Student: The target is a protein kinase domain-containing protein from Rodentolepis nana.

Target sequence: MKTPVRWSSPEALGNEGMVNSKSDVWQFGILSYEVFTHGATPYEHYKDKDDAGRAIQRGETLERPSLCPEEYYALMTDCWQLSQDSRPTFREVKRKLEELIESVDERFVPDWANYF

Starting minibinder: MKKKKKKEEGKKSVIAQLIFAMRKIAKKYRIEREKAKKGGGSEESKEEAEEFRIRAEKIEYLIELLLKN

A model of the two together, with the target as the first chain:
């Protein structure tokens, strides 16, 4: 079964034979968007999912959520590089998250206690 | 030593909060899947349910990758 369009990397939409672990990194970026928007649908301004898919393939990325620190958003945009080789590995993603914690205070991750 | 130990405790707390939030997103999709399954059995409803299932399973897999690395 294919990943739903709005969560798919460009290669998943164009050529599934190119899907690899860097495609999972893309989806981690989308998951981060969902976290900082409290579950908003990615590319929601495109009502038609085919339009969202075309936006993804042309390199349009999601804007920074208001609750998302700029440093975290930079990691998300690294996850959304069109070239798979330019994206971090998951080990690099975790290392970067750990570095972000060292450089910012506890406000980094919003309180989810009342969400959902 | 003290600084390193304190950093390790802080990193576990923030990452745990992030994982908790990701699990809530996965739970949201599991709920949406059940709603779509009860939507009368149309091909559109079945496709929605399958998409929600796939997304929830992927989120759990991404959480596993964070925990392992």
């Amino acid at each position: 079964m294919k990943t739903p369009v709005r969560w798919s990397s460009p290669e998943a939409l164009g050529n599934e034979g190119m899907v690899n672990s860097k495609s999972d990194v893309w989806q981690f970026g989308i998951l981060s968007y969902e976290v900082f928007t409290h579950g908003a649908t990615p590319y929601e301004h495109y009502k038609d999912k085919d339009d969202a898919g075309r936006a993804i393939q042309r390199g349009e990325t999601l804007e920074r959520p208001s609750l998302c620190p700029e440093e975290y958003y930079a990691l998300m945009t690294d996850c959304w590089q069109l070239s798979q080789d330019s994206r971090p590995t998951f080990r690099e993603v975790k290392r970067k998250l750990e570095e972000l914690i060292e450089s910012v205070d506890e406000r980094f991750v919003p309180d989810w206690a009342n969400y959902f | 030593m003290k600084k390193k130990k304190k950093k390790e405790e802080g990193k576990k707390s923030v990452i745990a909060q992030l994982i908790f939030a990701m699990r809530k997103i996965a739970k949201k999709y599991r709920i949406e899947r059940e709603k779509a399954k009860k939507g009368g059995g149309s091909e559109e409803s079945k496709e929605e349910a399958e998409e929600f299932r796939i997304r929830a399973e992927k989120i759990e897999y991404l959480i596993e990758l964070l925990l392992k690395n």

All structures and changes in binding here are a computational model's predictions, not measurements.

The first mutant swaps E51R and Y61S into the binder. E51 touches target P4 and forms a salt bridge with K49, while Y61 grazes D24. What happens?

Tutor: Predicted binding is about the same, so the starting design remains our reference, the best so far. R51 keeps P4 but loses the bridge, and S61 has no lasting contact. That bridge seems dispensable.

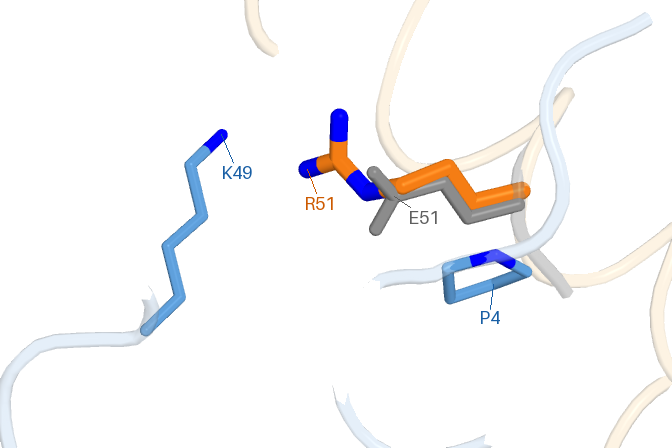
E51R beside target P4 and K49, with the old side chain gray, the new one orange and target residues blue. In every panel, a dashed line is a polar contact in that particular model; only those that persist from model to model count as bonds in the text.

Student: What about L62I and L65F? L62 lies against target D24, Q27 and L31, and L65 against D24 and F90.

Tutor: Predicted affinity hardly moves, and neither swap is kept. Both positions leave target D24, while I62 adds F28 and F90, and F65 retains F90. This patch apparently accepts several hydrophobic shapes.

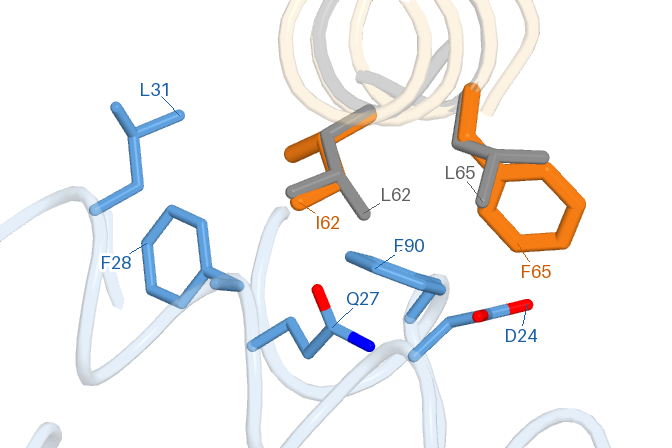
L62I and L65F with target D24, Q27, F28, L31 and F90.

Student: And L18Y, E51H and L65Y? Binder L18 touches target L97, E51 pairs with K49, and L65 meets D24 and F90.

Tutor: This mutant is expected to be a weaker binder. Y18 adds target F28, F36 and a hydrogen bond to S32, but H51 loses K49, Y65 loses D24, and binder L66 loses its backbone hydrogen bond to K94. Fitting the larger rings may shift the helices.

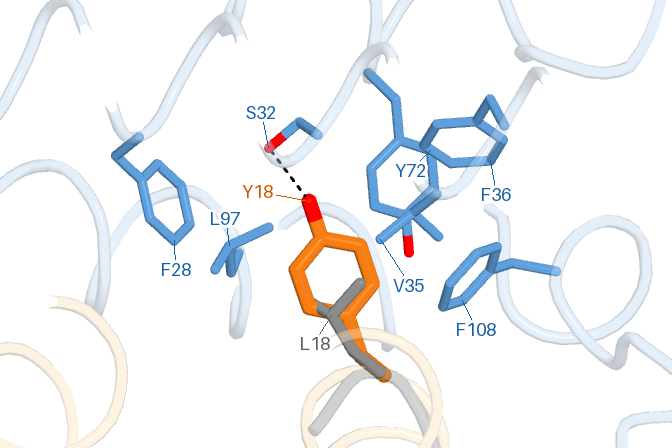
L18Y among target F28, S32, F36 and L97.

Student: How do R55E and L66E fare? R55 touches target W7, hydrogen-bonds to Q27 and forms a salt bridge with E34. L66 contacts target F28, F90 and K94.

Tutor: By the model, the mutant is far less likely to bind. It has no reliable placement, so its contacts are unknown. Plausibly E55 repels target E34 while E66 brings charge into an aromatic patch, though their effects cannot be separated.

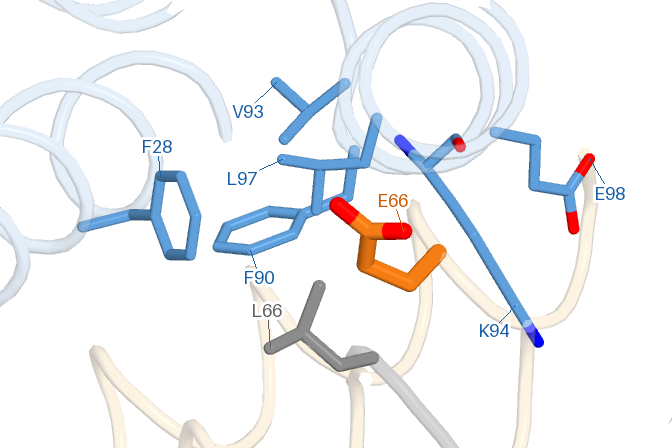
L66E, overlaid on the reference pose, near target F28, F90 and K94.

Student: What of I25V and K27Q, in the first helix? I25 sits against target L31, E34, V35 and F116, while K27 has no regular partner.

Tutor: Predicted affinity rises, and this becomes the reference. V25 trades target F116 for W112, binder Q27 and I31 pick up F116, and binder K24 reaches W112. The smaller valine may let the helix settle against the target's aromatic tail, but either swap could be responsible.

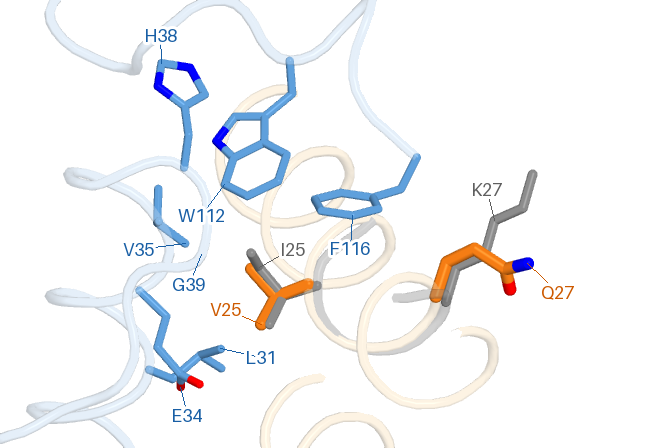
I25V and K27Q with target L31, E34, V35, W112 and F116.

Student: From there, what do K11Q, L18S and I54M do? K11 touches target I101 and pairs with E102, L18 meets Y72 and L97, and I54 meets M1 and P4.

Tutor: Predicted binding is weaker. Q11 and S18 only skim the target, and M54 exchanges target M1 for K2. Losing the leucine's hydrophobic bulk is a likely cost, since serine is too small and polar to replace it.

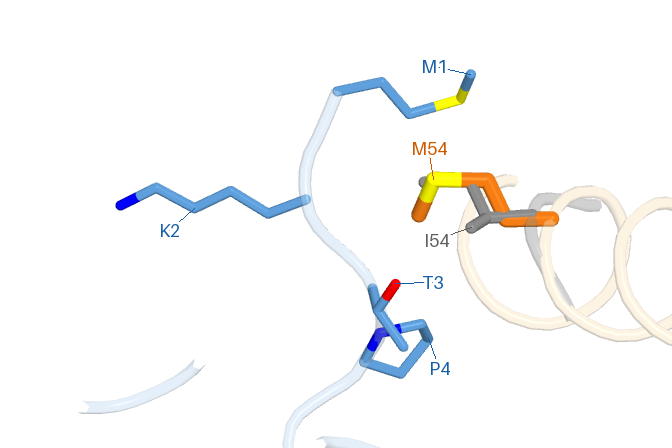
I54M beside target M1, K2, T3 and P4.

Student: Suppose the swaps are Q17Y and E51L. Q17 rests on target R107 and V109, and E51 on P4 and K49.

Tutor: Predicted affinity falls. Y17 moves to target W112 and A113, and L51 gains W7 while losing K49. Binder F20 and K24 both lose W112, so the tyrosine may be displacing its own neighbors.

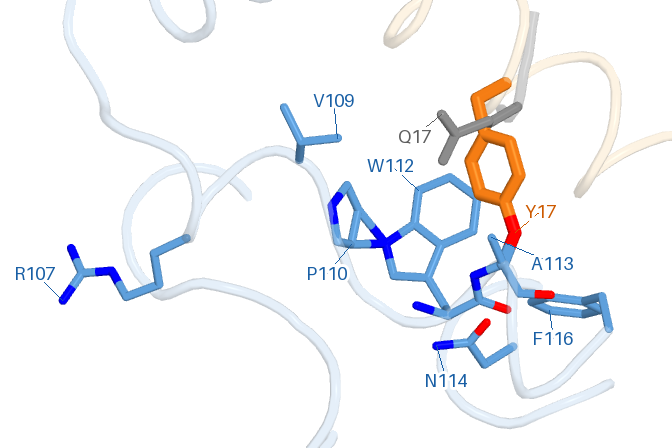
Q17Y near target R107, V109, W112 and A113.

Student: How about K11H, K24M and K28M? K11 pairs with target E102, while K24 and K28 hydrogen-bond to the backbone of target Y115 and G39, respectively.

Tutor: Predicted binding is essentially unchanged, and the reference stays. Those polar links disappear, but M24 touches target W112 and F116, and M28 touches G39 and F116. Methionine may stand in for lysine's long hydrocarbon stem.

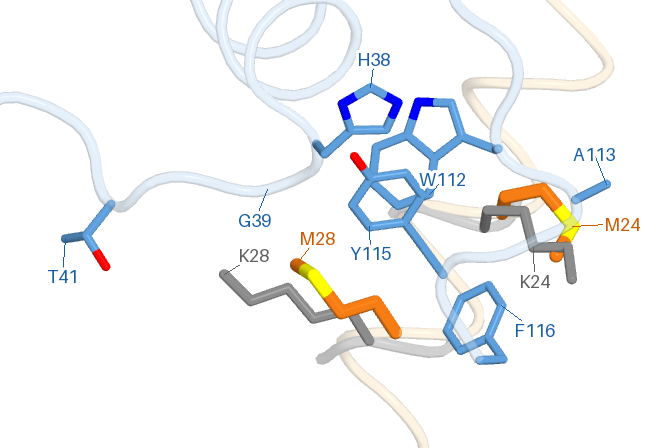
K28M and K24M with target G39, W112, Y115 and F116.

Student: And L18E, K28Y and E51N? L18 contacts target Y72 and L97, K28 contacts G39 and F116, and E51 contacts P4 and K49.

Tutor: The model makes this one less likely to bind. E18 hydrogen-bonds to target Y72, Y28 adds W112 but drops the G39 hydrogen bond, and N51 keeps only P4. Placing a charge in leucine's hydrophobic site probably costs more than the new bond returns.

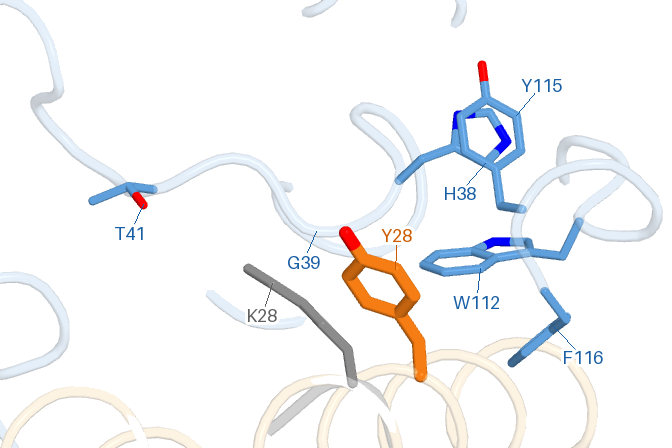
K28Y beside target G39, W112 and F116.

Student: What comes of E51K and R53H? E51 has its bridge to target K49, and R53 touches target M1.

Tutor: Predicted affinity stays about level, so neither is carried forward. K51 lies against target P4 and W7, and H53 has no stable partner. Again, reversing the charge at binder position 51 appears tolerable.

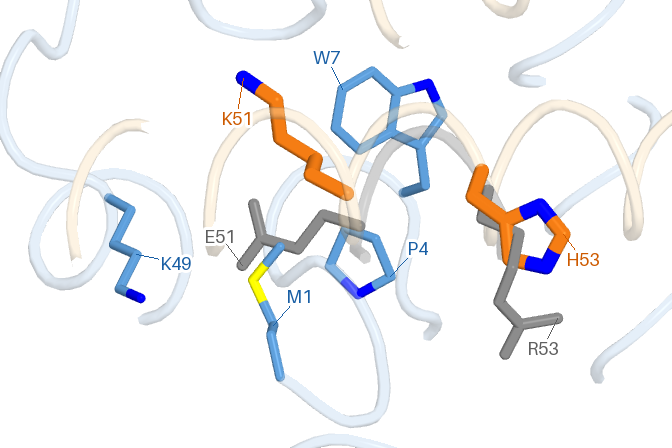
E51K and R53H with target M1, P4, W7 and K49.

Student: Take L18S, E47W and R53P. Beforehand, L18 meets target Y72 and L97, E47 pairs with K49, and R53 reaches M1.

Tutor: Predicted binding is far weaker. S18 and P53 lose their contacts, and W47 merely brushes target K49. Beyond the lost hydrophobic contact and salt bridge, proline probably disturbs the second helix, because it lacks the backbone hydrogen that helical bonding needs.

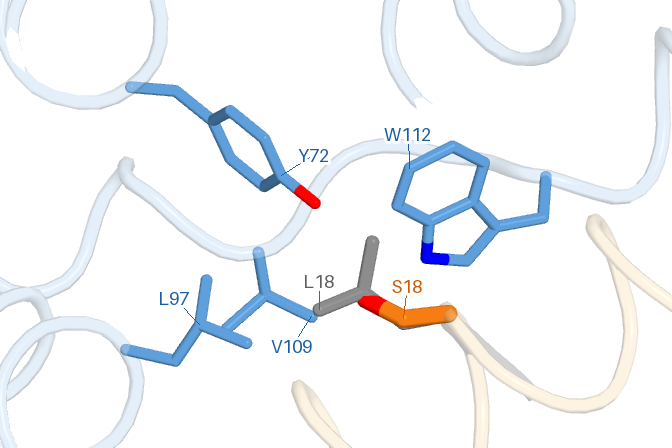
L18S among target Y72, L97, V109 and W112.

Student: What about L18M with E57D? L18 again starts on target Y72 and L97, while E57 has no consistent contact.

Tutor: This mutant is about as likely to bind, by the model, and the reference holds. M18 touches target V35, Y72 and V109, and D57 stays unengaged. A flexible hydrophobic chain seems an adequate substitute for leucine.

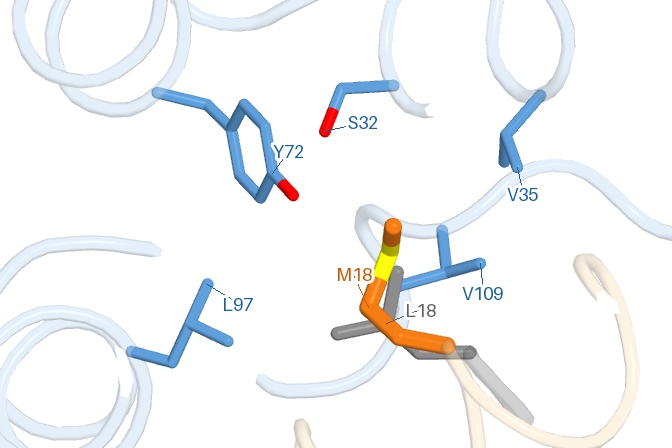
L18M with target V35, Y72, L97 and V109.

Student: And V25I, Q27K and R53K? Binder V25 contacts target L31, E34, V35 and W112, binder Q27 contacts F116, and R53 contacts M1.

Tutor: Predicted affinity falls. I25 retains only target L31 and E34, and neither lysine finds a lasting partner. Since the R53H mutant loses M1 without apparent cost, undoing the earlier swaps at 25 and 27 is the likelier cause.

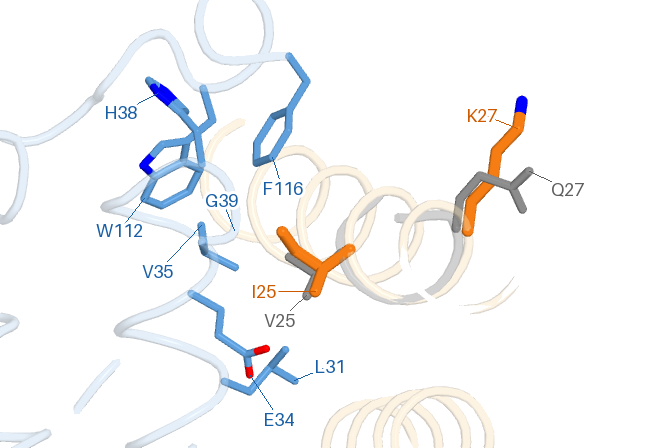
V25I and Q27K near target L31, E34, V35, W112 and F116.

Student: How do R55D, K58R and L66E turn out? R55 and K58 form salt bridges with target E34 and D24, respectively, and L66 sits against K94.

Tutor: The mutant is expected to be a far weaker binder, and the model cannot place it with confidence. As before, acids occupy binder positions 55 and 66, suggesting charge repulsion or lost hydrophobic contact. The effect of K58R remains unknown.

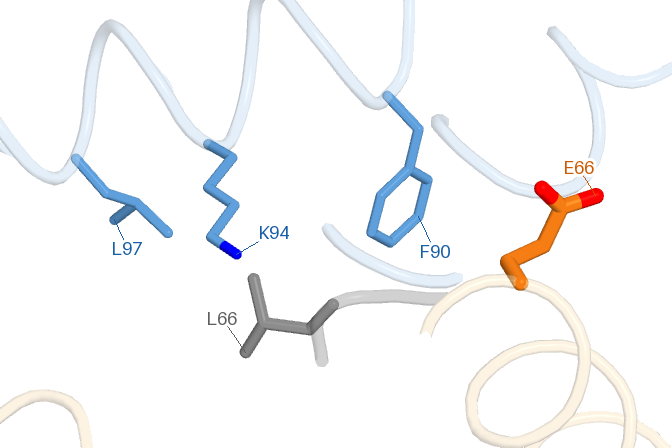
L66E, superimposed on the reference pose, with target F90, K94 and L97.

Student: What happens with L18Y and I59P? L18 leans on target Y72 and L97, and I59 on L31.

Tutor: Predicted binding weakens. Y18 hydrogen-bonds to target S32 and touches F36, L97 and W112, while P59 keeps L31. Binder K24 loses W112 and its bond to Y115. Tyrosine may crowd the site, proline may strain the helix, or both.

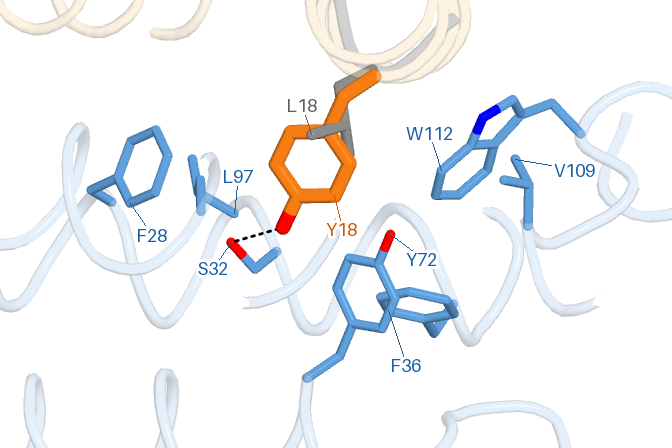
L18Y among target S32, F36, Y72, L97 and W112.

Student: Consider M22F, K28L and L62V. M22 touches target F28 and L31, K28 touches G39 and F116, and L62 touches D24, Q27 and L31.

Tutor: Predicted affinity falls sharply. F22 adds target V35, L28 only grazes H38 and G39, and V62 meets F28 and L31. Reshaping both helices around target L31 may spoil their fit, though the contacts alone hardly explain so large a drop.

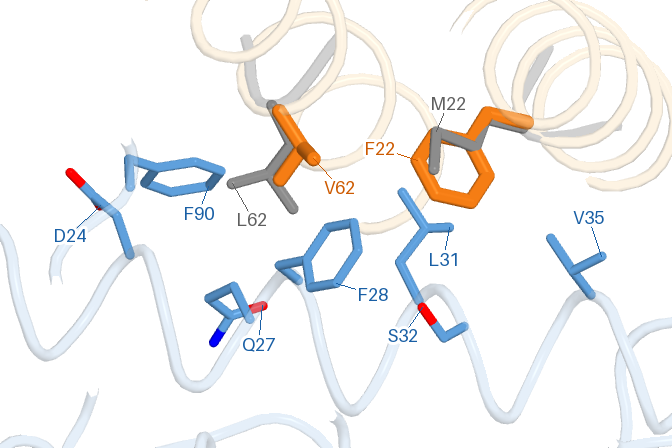
L62V and M22F with target D24, Q27, F28, L31 and V35.

Student: And A21M, E47Q and K58S? A21 nestles against target V35 and W112, E47 pairs with K49, and K58 with D24.

Tutor: This is less likely to bind, by the model. M21 keeps alanine's partners, but Q47 and S58 give up their salt bridges. The cost could come from lost charge pairing or from extra bulk at binder position 21.

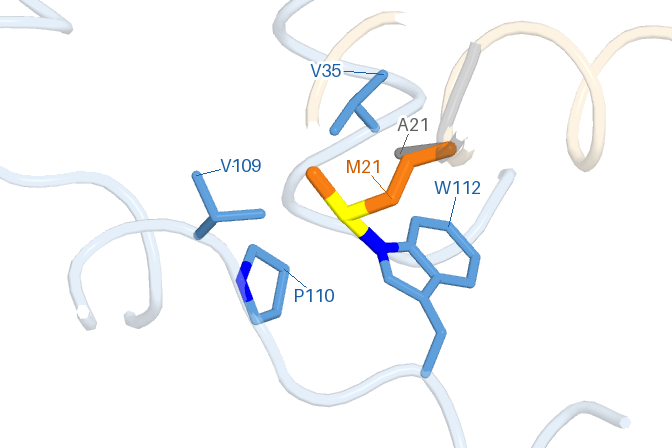
A21M beside target V35, V109, P110 and W112.

Student: What about S13K, E51D and R55W? S13 has no regular partner, E51 contacts target P4 and K49, and R55 contacts target W7, Q27 and E34.

Tutor: Predicted binding is stronger, making this the reference. W55 lies against target W7, Q27 and L31 and hydrogen-bonds to E34. D51 keeps P4 and K49, and K13 stays free. Binder F52 also gains W7, and K58 hydrogen-bonds to target Q27. Tryptophan plausibly helps by adding a broad hydrophobic face while still donating a hydrogen bond, but no mutant isolates it.

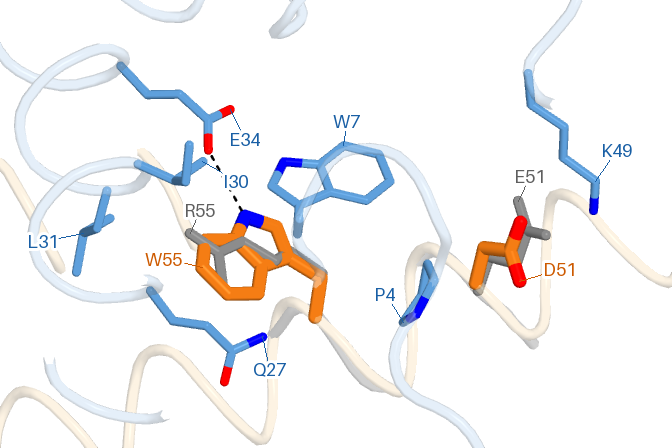
R55W and E51D with target P4, W7, Q27, L31, E34 and K49.

Student: Which design is best overall?

Tutor: That one, which carries S13K, I25V, K27Q, E51D and R55W. It is expected to be a far stronger binder than the start, and its interface is confidently predicted.

Final sequence: MKKKKKKEEGKKKVIAQLIFAMRKVAQKYRIEREKAKKGGGSEESKEEAEDFRIWAEKIEYLIELLLKN

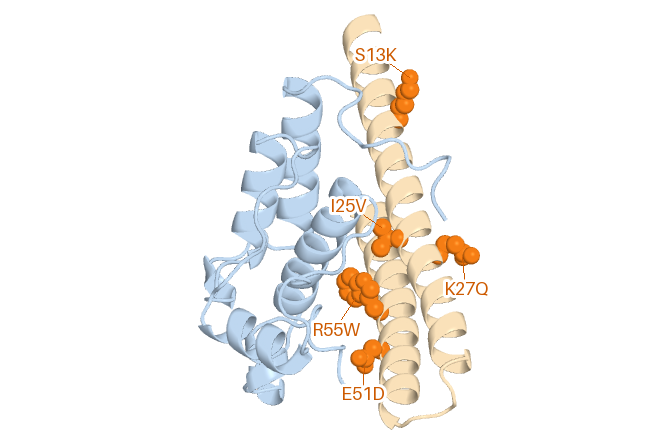
The whole final complex, with the target pale blue, the binder pale orange and side chains that differ from the start as orange spheres.

Student: So what does this target want from a binder?

Tutor: The predictions favor a hydrophobic face spanning both helices, though the combined swaps make individual roles tentative. Binder M22, V25, I59 and L62 surround target L31, while L65 and L66 cover F90. Binder position 18 suits leucine or methionine, and small residues at 21 and 25 fit against target V35 and W112, with binder Q27 reaching F116.

At binder position 55, they favor a large hydrogen-bond donor such as tryptophan, spanning target W7 and E34. The best design also keeps binder K58 and E47 paired with target D24 and K49, whereas position 51 accepts either charge.

They disfavor acids at binder positions 55 and 66 together, proline in the second helix, and serine, glutamate or tyrosine at 18, even when the new residue gains a hydrogen bond.